The target is a regulatory ArsR family protein from Halanaerobium.

Target sequence: MKKLLNFLKCIADENRLKILKLLLDSQFCVCQLQELLDKSQSSVSQHLSYFKQLNLLNEDKSGKLIYYSIDRSVYDSFLANLISLKASSLSELELEDLENKINNLDTAAEIRTENKERGCC

Starting binder sequence: SKLTPEERKELRKEFRKVMKTLLKVFDEIDEMRRGRGPPPPPPEDEEEWIARLARLARAGLDPSLGALAVIIVALLDALF

Predicted structure:
């Protein structure tokens, strides 16, 4: 749960969502991301740290440069976890609705008992 | 069930933020491809936000984010 929330918080930023898109499509080093986003090195590095903490990044070292891309198996696992929340949430809603219906029936039963006592035809 | 009421409330808050962020990025992509007109007015309520994101995701404006957008729309619909 906490890891899934951190994933959602990571992508709930416009620049990080753009980084996610770029790194899903291809691989880039920090300087390329700086140019594409028109952001400082420190800003891009800070954004990448959110992805690193989630283990979302593949690093390909080529000489002195590091090229980043998205680890698709990790990303797909976050998507699968989101889908599984839908199933869990539906189960909880169905239980809550049934409990509310039971409570309403008890109130209705009390009212009908009173009417039954007087409603002899 | 696996979600506490607090976890559920926090998830809904984060889903809404992600939805709005996705819509901003998709609107930017759509505007660049169309290259015309004033930006559309911001959505007035959450139902309009969901509907607009769903439409833009179906349009295939960005296949990389499309699956995420579909999942977020489906979860917001199921959670609310």
């Amino acid at each position: 749960m906490k890891k899934l929330l951190n994933f959602l918080k990571c992508i709930a930023d416009e620049n990080r969502l753009k980084i996610l898109k770029l790194l899903l499509d291809s691989q880039f080093c920090v300087c390329q991301l700086q140019e594409l986003l028109d952001k400082s090195q420190s800003s891009v590095s800070q954004h990448l740290s959110y992805f690193k903490q989630l283990n979302l990044l593949n690093e390909d070292k080529s000489g002195k440069l590091i090229y980043y891309s998205i680890d698709r198996s990790v990303y797909d696992s976050f998507l699968a976890n989101l889908i599984s929340l839908k199933a869990s949430s539906l189960s909880e809603l169905e239980l809550e609705d049934l409990e509310n219906k039971i409570n309403n029936l008890d109130t209705a039963a009390e009212i009908r008992t009173e009417n039954k006592e007087r409603g002899c035809c | 069930s696996k979600l506490t009421p607090e976890e559920r409330k926090e998830l809904r808050k984060e889903f809404r933020k992600v939805m709005k962020t996705l819509l901003k990025v998709f609107d930017e992509i759509d505007e660049m491809r169309r290259g015309r007109g004033p930006p559309p007015p911001p959505p007035e309520d959450e139902e309009e936000w969901i509907a607009r994101l769903a439409r833009l995701a179906r349009a295939g404006l960005d296949p990389s984010l499309g699956a995420l957008a579909v999942i977020i729309v489906a979860l917001l619909d199921a959670l609310f």

All structures and binding effects described here are computed predictions, and none has been measured.

## Round 1: The first helix

With Lys2Glu, Glu7Ile, Glu14Arg and Phe15Asp in place, predicted binding falls sharply, and the starting design remains the incumbent. The variant has no reliable placement on the target. Phe15 originally rests against target Leu8 and Leu82, where a charged aspartate would be costly to bury. Arg14 may also repel target Lys9, which Glu14 touches.

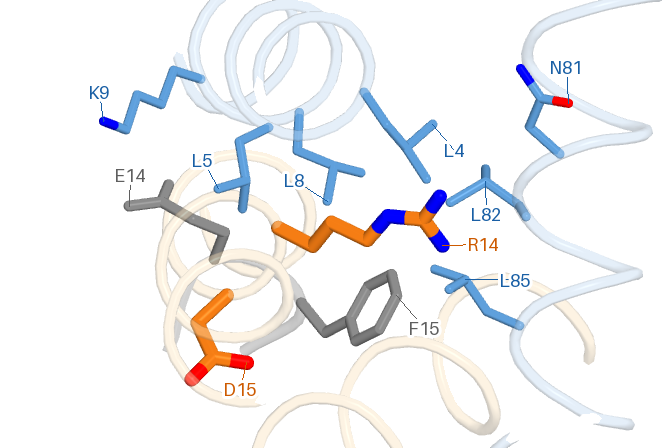
Glu14Arg and Phe15Asp on the earlier pose near target Leu8, Lys9 and Leu82, with old side chains gray, new ones orange and target residues blue. In every panel, a dashed line is a polar contact in that particular model; the text counts only contacts that most of the models share.

## Round 2: Polar replacements

In the Lys2Asn, Glu14Thr, Arg36Gly and Ile71Glu variant, predicted recognition of the target is intact, and the incumbent stays. Thr14 keeps the contacts with target Leu8 and Lys9 and adds Leu5. In the third helix, Glu71 loses target Leu79 but retains Leu82 and Ile83, suggesting that this site tolerates charge. Binder positions 2 and 36 make little or no contact.

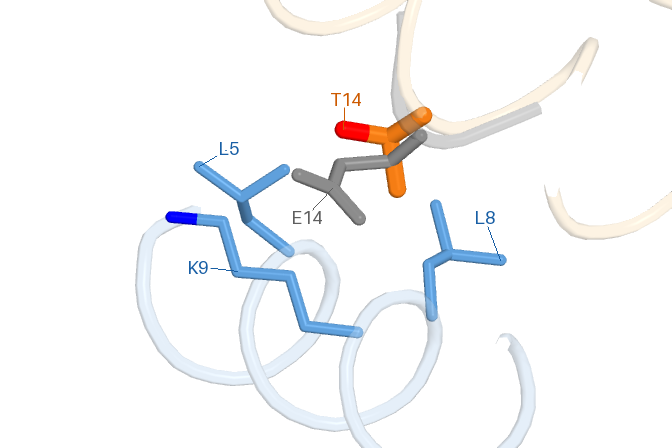
Glu14Thr beside target Leu5, Leu8 and Lys9.

## Round 3: Both contact helices

Predicted affinity for Glu10Lys, Leu22Phe, Ser64Leu and Leu68Asp is severely compromised, so none is kept. The binder adopts a different pose. Leu68 lies against target Ile11 and Leu79 in the incumbent, and aspartate is probably unwelcome between those nonpolar groups. The hydrogen bond from Ser64 to target Asp25 and the salt bridge from Glu10 to target Lys9 also disappear.

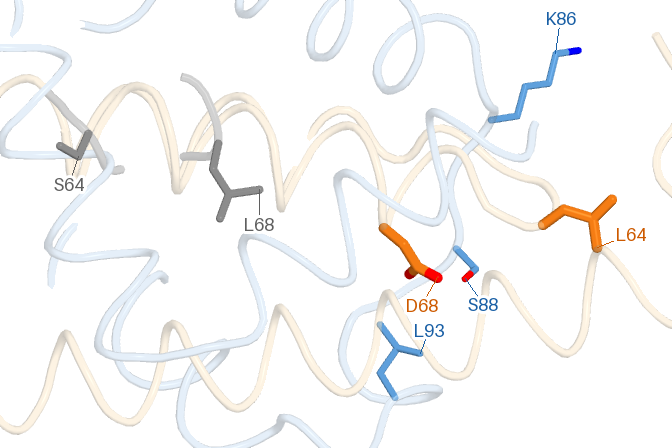
Leu68Asp and Ser64Leu near target Lys86 and Leu93, with the old binder laid onto the new pose.

## Round 4: Charge and shape

The binder is changed by Leu3Glu, Leu22Tyr and Ile71Leu. The predicted result is impaired binding, and the incumbent stands. Leu71 touches the same target residues as isoleucine, and Tyr22 still meets target Leu17. Glu3 only grazes target Met1 and Leu85, which leucine covers. That loss, or a bulky ring at binder position 22, could be responsible.

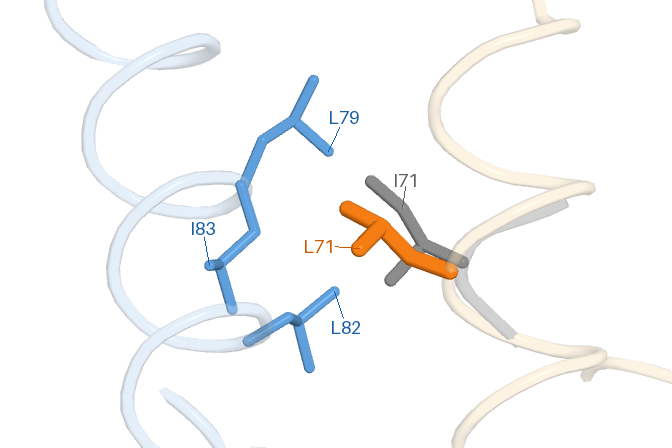
Ile71Leu beside target Leu79, Leu82 and Ile83.

## Round 5: Around target Leu8

With Glu14Val, Phe15Leu, Leu22Met and Phe80Gln in place, predicted binding rises, and all four enter the new incumbent. Val14 keeps target Leu8 and Lys9, plausibly offering them a better nonpolar surface than glutamate. Leu15 retains target Leu8 but gives up Leu82, Met22 retains target Leu17, and Gln80 lies outside the interface. No single change can be credited.

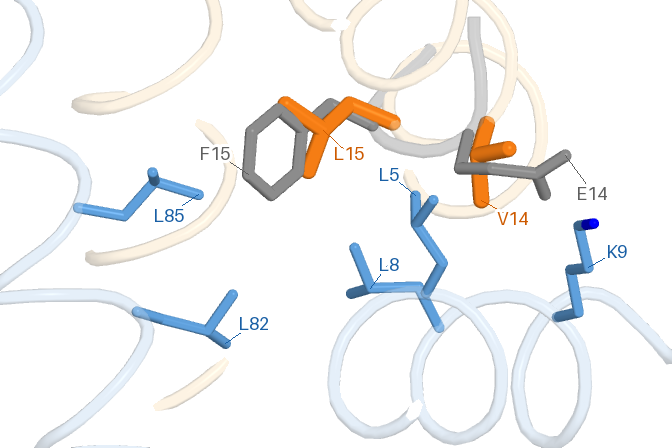
Glu14Val and Phe15Leu near target Leu5, Leu8, Lys9 and Leu82.

## Round 6: Entering the third helix

In the Leu11Val, Asp62Gln, Leu65Arg and Ile71Val variant, predicted recognition is far poorer, and the changes are discarded. Leu65 normally nestles against target Leu17, Leu20 and Lys21. Arg65 loses both leucines and brings positive charge close to that lysine, just as Gln62 removes the salt bridge to it. Repulsion and lost nonpolar contact may together explain why the pose shifts.

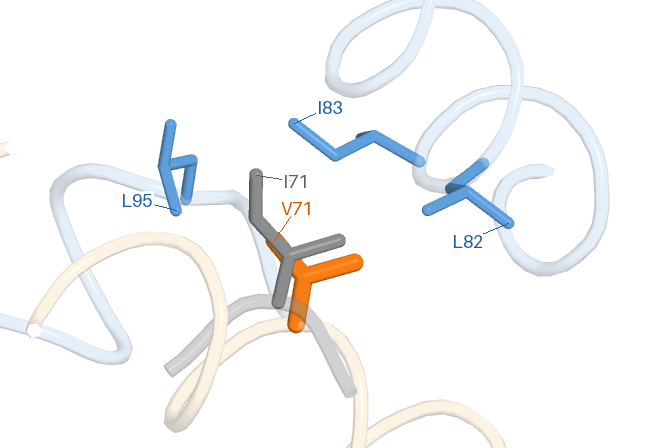
Ile71Val near target Leu82 and Ile83, with the old binder laid onto the new pose.

## Round 7: Hydrogen-bonding side chains

Predicted affinity for Leu11Tyr, Thr21Ser, Glu28Gln and Leu65Lys is compromised, leaving the incumbent in place. The pose shifts, and Lys65 abandons the leucine's site for target Leu24. Ser21, lacking threonine's methyl group, loses target Glu14 and Leu17, while Gln28 trades a salt bridge with target Lys18 for a hydrogen bond. Tyr11 gains contacts, including a hydrogen bond to the backbone of target Met1, but these apparently do not compensate.

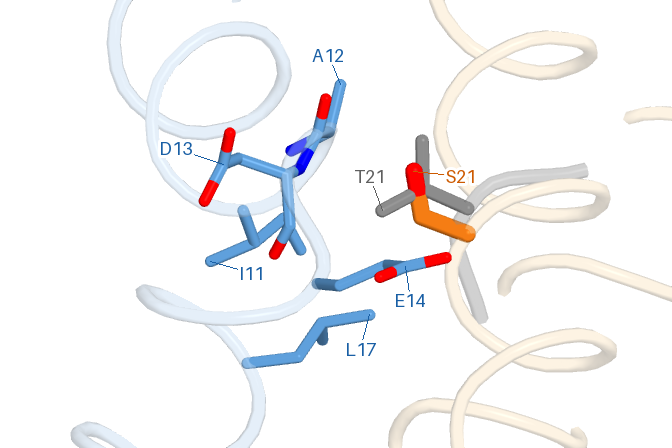
Thr21Ser near target Ala12, Asp13, Glu14 and Leu17, with the old binder laid onto the new pose.

## Round 8: Positions 19, 62 and 71

The binder is changed by Met19Leu, Asp62Ala and Ile71Pro, with no net effect on predicted binding and no new incumbent. Ala62 still touches target Lys21. It loses the salt bridge but also escapes the like charge of target Asp25, and these effects may cancel. Pro71 keeps only target Leu82, again suggesting that isoleucine is dispensable here. Leu19 is away from the interface.

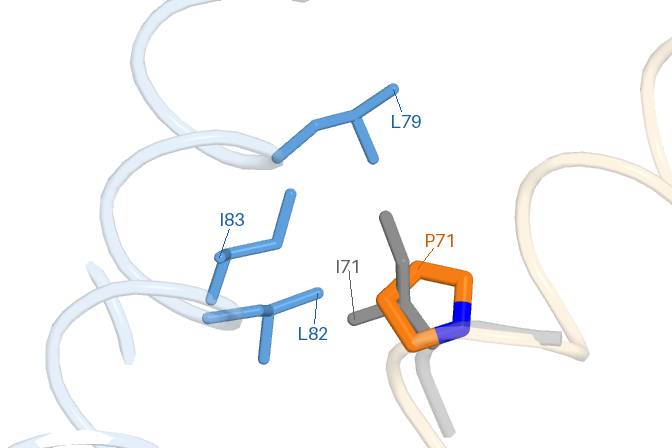
Ile71Pro beside target Leu79, Leu82 and Ile83.

## Round 9: Near target Lys9 and Lys86

With Glu10Lys, Lys17Arg, Ala74Gly and Leu75Phe in place, predicted binding stays level, and the incumbent is retained. Lys10 loses target Leu5 and the salt bridge to Lys9, so that pairing seems inessential. Arg17 preserves contact with target Ala12, and Phe75 matches leucine against target Leu82, Leu85 and Lys86. Gly74 merely brushes that last lysine.

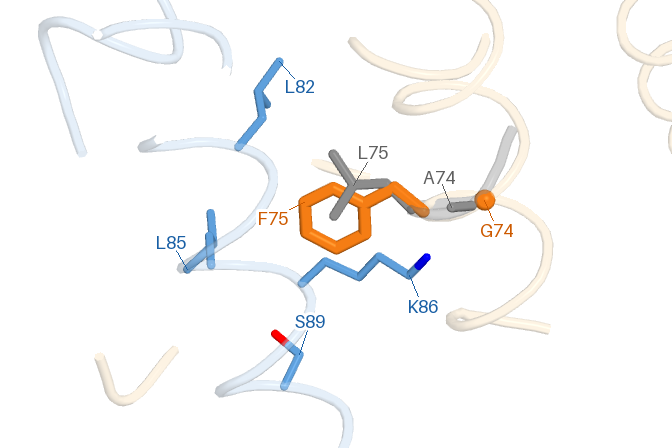
Leu75Phe and Ala74Gly near target Leu82, Leu85 and Lys86.

## Round 10: Side-chain size

In the Arg8Leu, Glu28Asp, Leu65Gly and Leu75Phe variant, predicted recognition is poorer, and nothing is carried forward. Gly65 has no side chain to fill the site at target Leu17, Leu20 and Lys21. The pose shifts, moving Phe75 onto target Leu17, although Asp28 still pairs with target Lys18. Since glycine is uncharged, the trouble common to the position 65 variants is probably loss of the leucine itself.

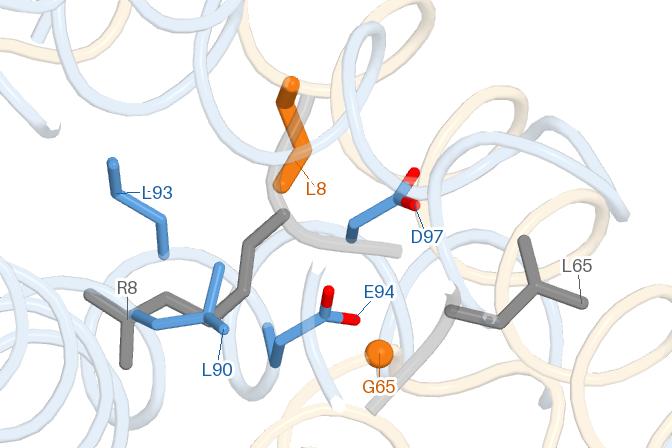
Leu65Gly and Arg8Leu, with target Leu90 and Leu93 drawn and the old binder laid onto the new pose.

## Round 11: Aliphatic positions

Predicted affinity for Leu3Arg, Val18Ala, Ile29Val and Leu79Gln is compromised, and the incumbent holds. Val18 fits against target Leu8, Ile11 and Ala12, whereas alanine loses Ile11 and scarcely reaches the others, probably leaving a gap. Arg3 exchanges target Leu85 for Met1, which may also matter. Binder positions 29 and 79 lose only glancing contacts.

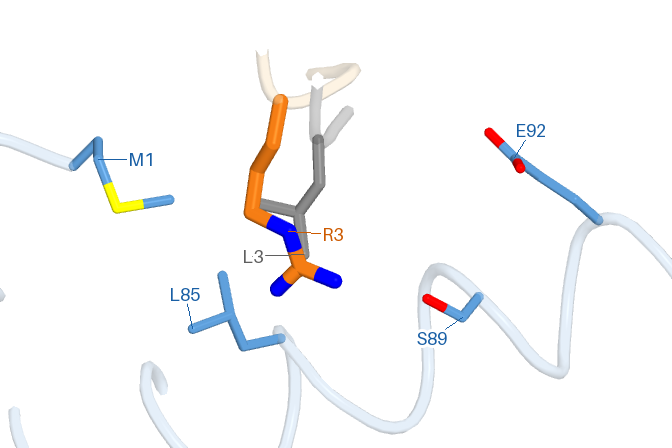
Leu3Arg near target Met1, Leu85 and Glu92.

## Round 12: Valines and lysines

The binder is changed by Glu44Lys, Ile72Val, Leu75Val and Asp77Lys. No net effect on binding is predicted, so the incumbent continues. Neither new lysine engages the target, and Val72 loses only a faint contact with target Leu8. Val75 keeps target Leu82 while releasing Leu85 and Lys86, but binder Ala78 now meets that lysine and may offset the loss.

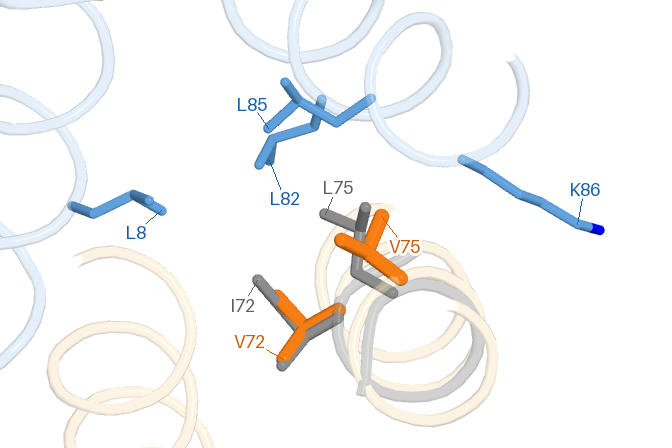
Leu75Val and Ile72Val near target Leu8, Leu82, Leu85 and Lys86.

## Round 13: Positions 1, 10, 28 and 75

With Ser1Arg, Glu10Pro, Glu28Asp and Leu75Ile in place, predicted binding falls, and the variant is set aside. Pro10 loses the salt bridge to target Lys9, but so did Lys10 without apparent cost, making helix distortion by proline a likelier cause. Asp28 keeps its pairing with target Lys18 but approaches the negative charge of target Glu14. Ile75 loses target Leu85, while the backbone of Arg1 gains a hydrogen bond to target Ser88.

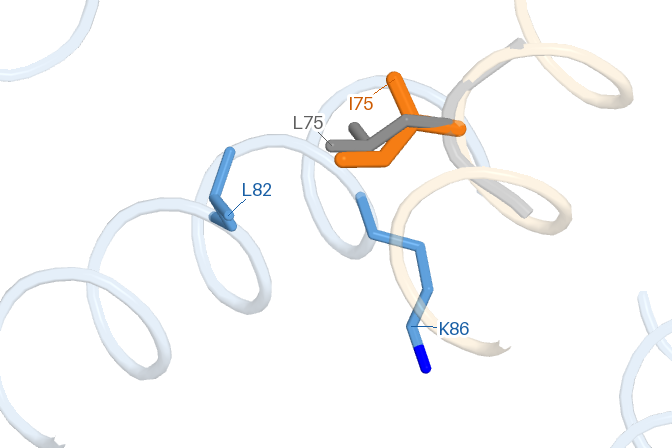
Leu75Ile beside target Leu82 and Lys86, with the old binder laid onto the new pose.

## Round 14: Longer side chains

In the Leu3Val, Val18Phe, Asp62Glu and Ala78Leu variant, predicted recognition is much poorer, and the incumbent is unchanged. Phe18 keeps target Ile11 and Ala12 but swaps Leu8 for Leu17, and binder positions 3 and 11 both lose target Leu85. Glu62 reproduces the aspartate's contacts, while Leu78 gains firmer contact with target Ser89 and Leu93. Together with round 11, this suggests that the site of Val18 is sensitive to size in both directions.

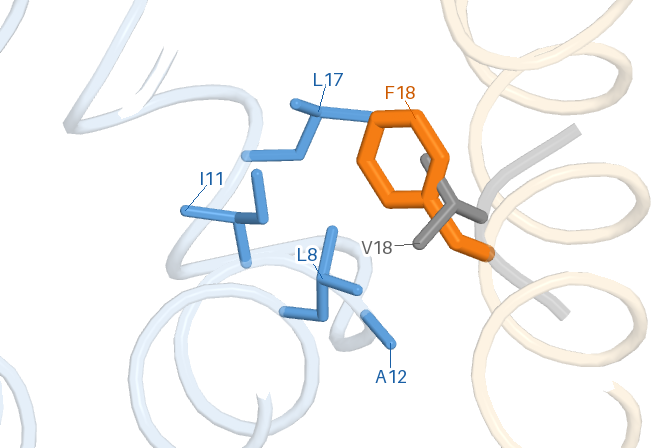
Val18Phe among target Leu8, Ile11, Ala12 and Leu17.

## Round 15: Toward the edges

Predicted affinity for Leu3Tyr, Arg8Gln, Val25Met and Leu79Asn is essentially unaltered, and none is adopted. Tyr3 spans target Met1 and Leu85, and Met25 adds target Lys21 to valine's contacts with Leu17 and Lys18. These gains may balance the lost salt bridge between binder Glu28 and target Lys18. Gln8 and Asn79 give up only marginal contacts.

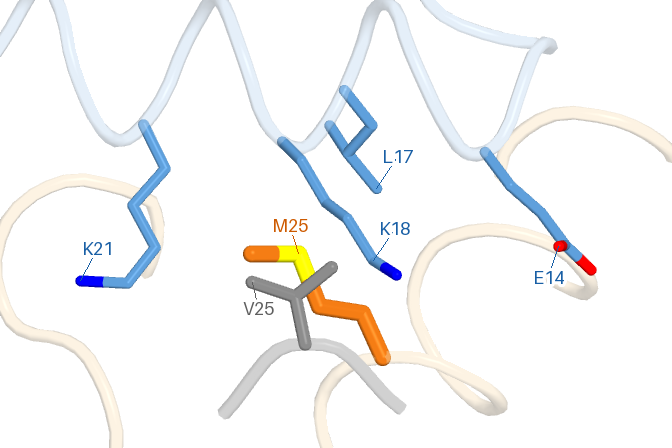
Val25Met near target Leu17, Lys18 and Lys21.

## Round 16: The amino terminus

The binder is changed by Ser1Gly, Leu3Val and Ile29Leu, with no net effect on predicted binding, so the incumbent remains. Gly1 loses a slight contact with target Glu92, and Leu29 skims target Lys21 as isoleucine does. Val3 has only a light hold on target Met1 and Leu85. Its tolerance here suggests that it was not the main problem in round 14.

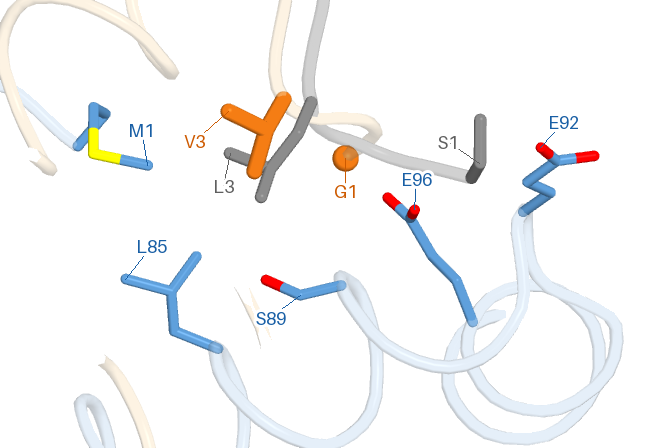
Leu3Val and Ser1Gly near target Met1, Leu85 and Glu92.

## Round 17: Redistributing charge

With Glu31Ala, Met32Ala, Asp62Pro and Ile71Glu in place, predicted binding rises, and all four pass into a new incumbent. Glu71 loses target Leu79, keeps Leu82 and Ile83, and forms a salt bridge with Lys86. Pro62 touches target Lys21 without carrying a charge near Asp25, and both alanines lie outside the interface. The new salt bridge may help, but Ile71Glu brought neither that bridge nor a net gain in round 2, so context seems important.

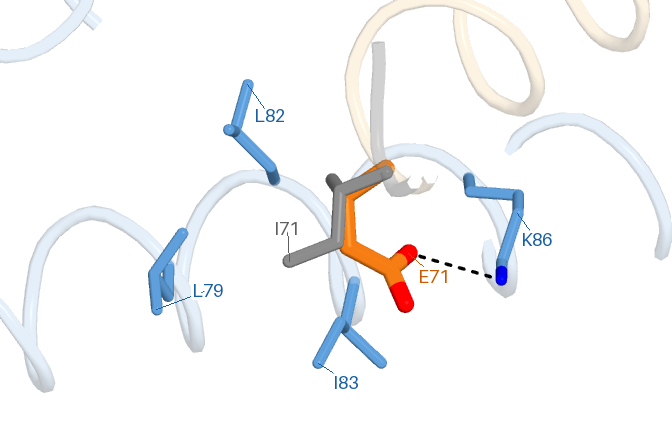
Ile71Glu near target Leu82, Ile83 and Lys86.

## Round 18: Positions 54, 62 and 64

In the Ala54Glu, Pro62Ala and Ser64Ala variant, predicted recognition is better, and this becomes the incumbent. Ala64 keeps target Leu24 and replaces serine's hydrogen bond to Asp25 with one from its own backbone to target Tyr75. Binder Leu68 also gains Tyr75, suggesting that the third helix seats more favorably, although some contacts elsewhere lapse. Ala62 still touches target Lys21, and Glu54 makes no steady contact.

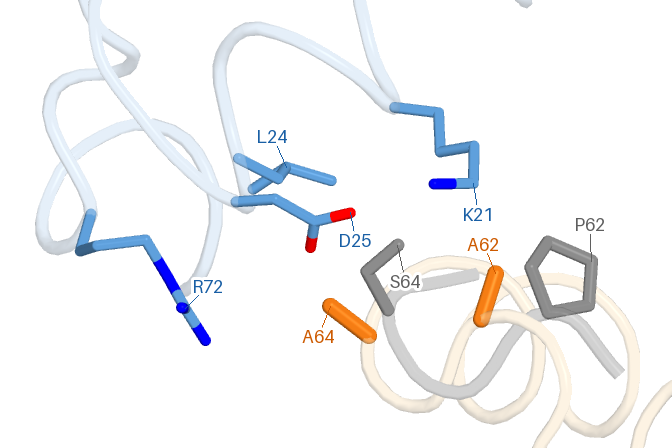
Ser64Ala and Pro62Ala near target Lys21, Leu24 and Asp25.

## What the predictions favor

The best design combines the changes from rounds 5, 17 and 18, and its predicted binding is far better than the starting design's, with a confidently modelled interface.

Final binder sequence: SKLTPEERKELRKVLRKVMKTMLKVFDEIDAARRGRGPPPPPPEDEEEWIARLERLARAGLAPALGALAVEIVALLDALQ

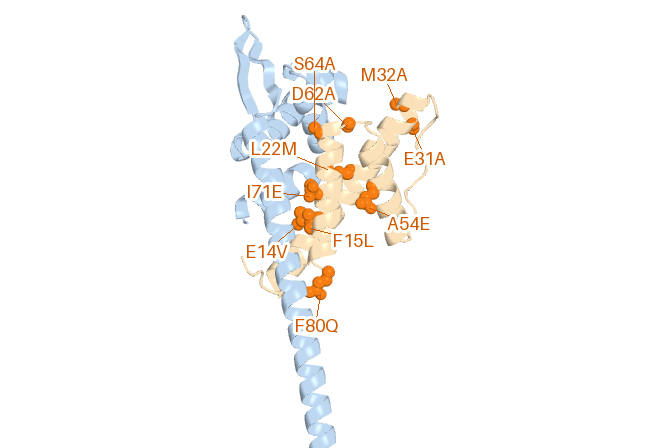
The final complex, with the target pale blue, the binder pale orange and side chains that differ from the start as orange spheres.

Because changes came in groups, individual preferences are inferences. The predictions favor moderately sized nonpolar side chains along two binder helices. On the first, Val14, Leu15 and Val18 surround target Leu8, while Thr21, Met22 and Val25 cover target Leu17. On the third, Leu65 fills the site at target Leu17, Leu20 and Lys21, and Leu68 meets target Phe7, Tyr75 and Leu79.

Around this core, the favored design pairs binder Glu71 with target Lys86, Glu28 with Lys18, Glu10 with Lys9, Lys24 with Glu14 and Arg8 with Glu92, although several of these bridges appear dispensable. Small, uncharged residues suit binder positions 62 and 64, and positions 3 and 75 accept several nonpolar shapes.

The predictions argue against aspartate at binder positions 15 and 68, replacing Leu65 with a positive residue or glycine, and making Val18 much smaller or larger. Aromatic rings at position 22 and proline at position 10 also appear only in poorer variants, and are best avoided.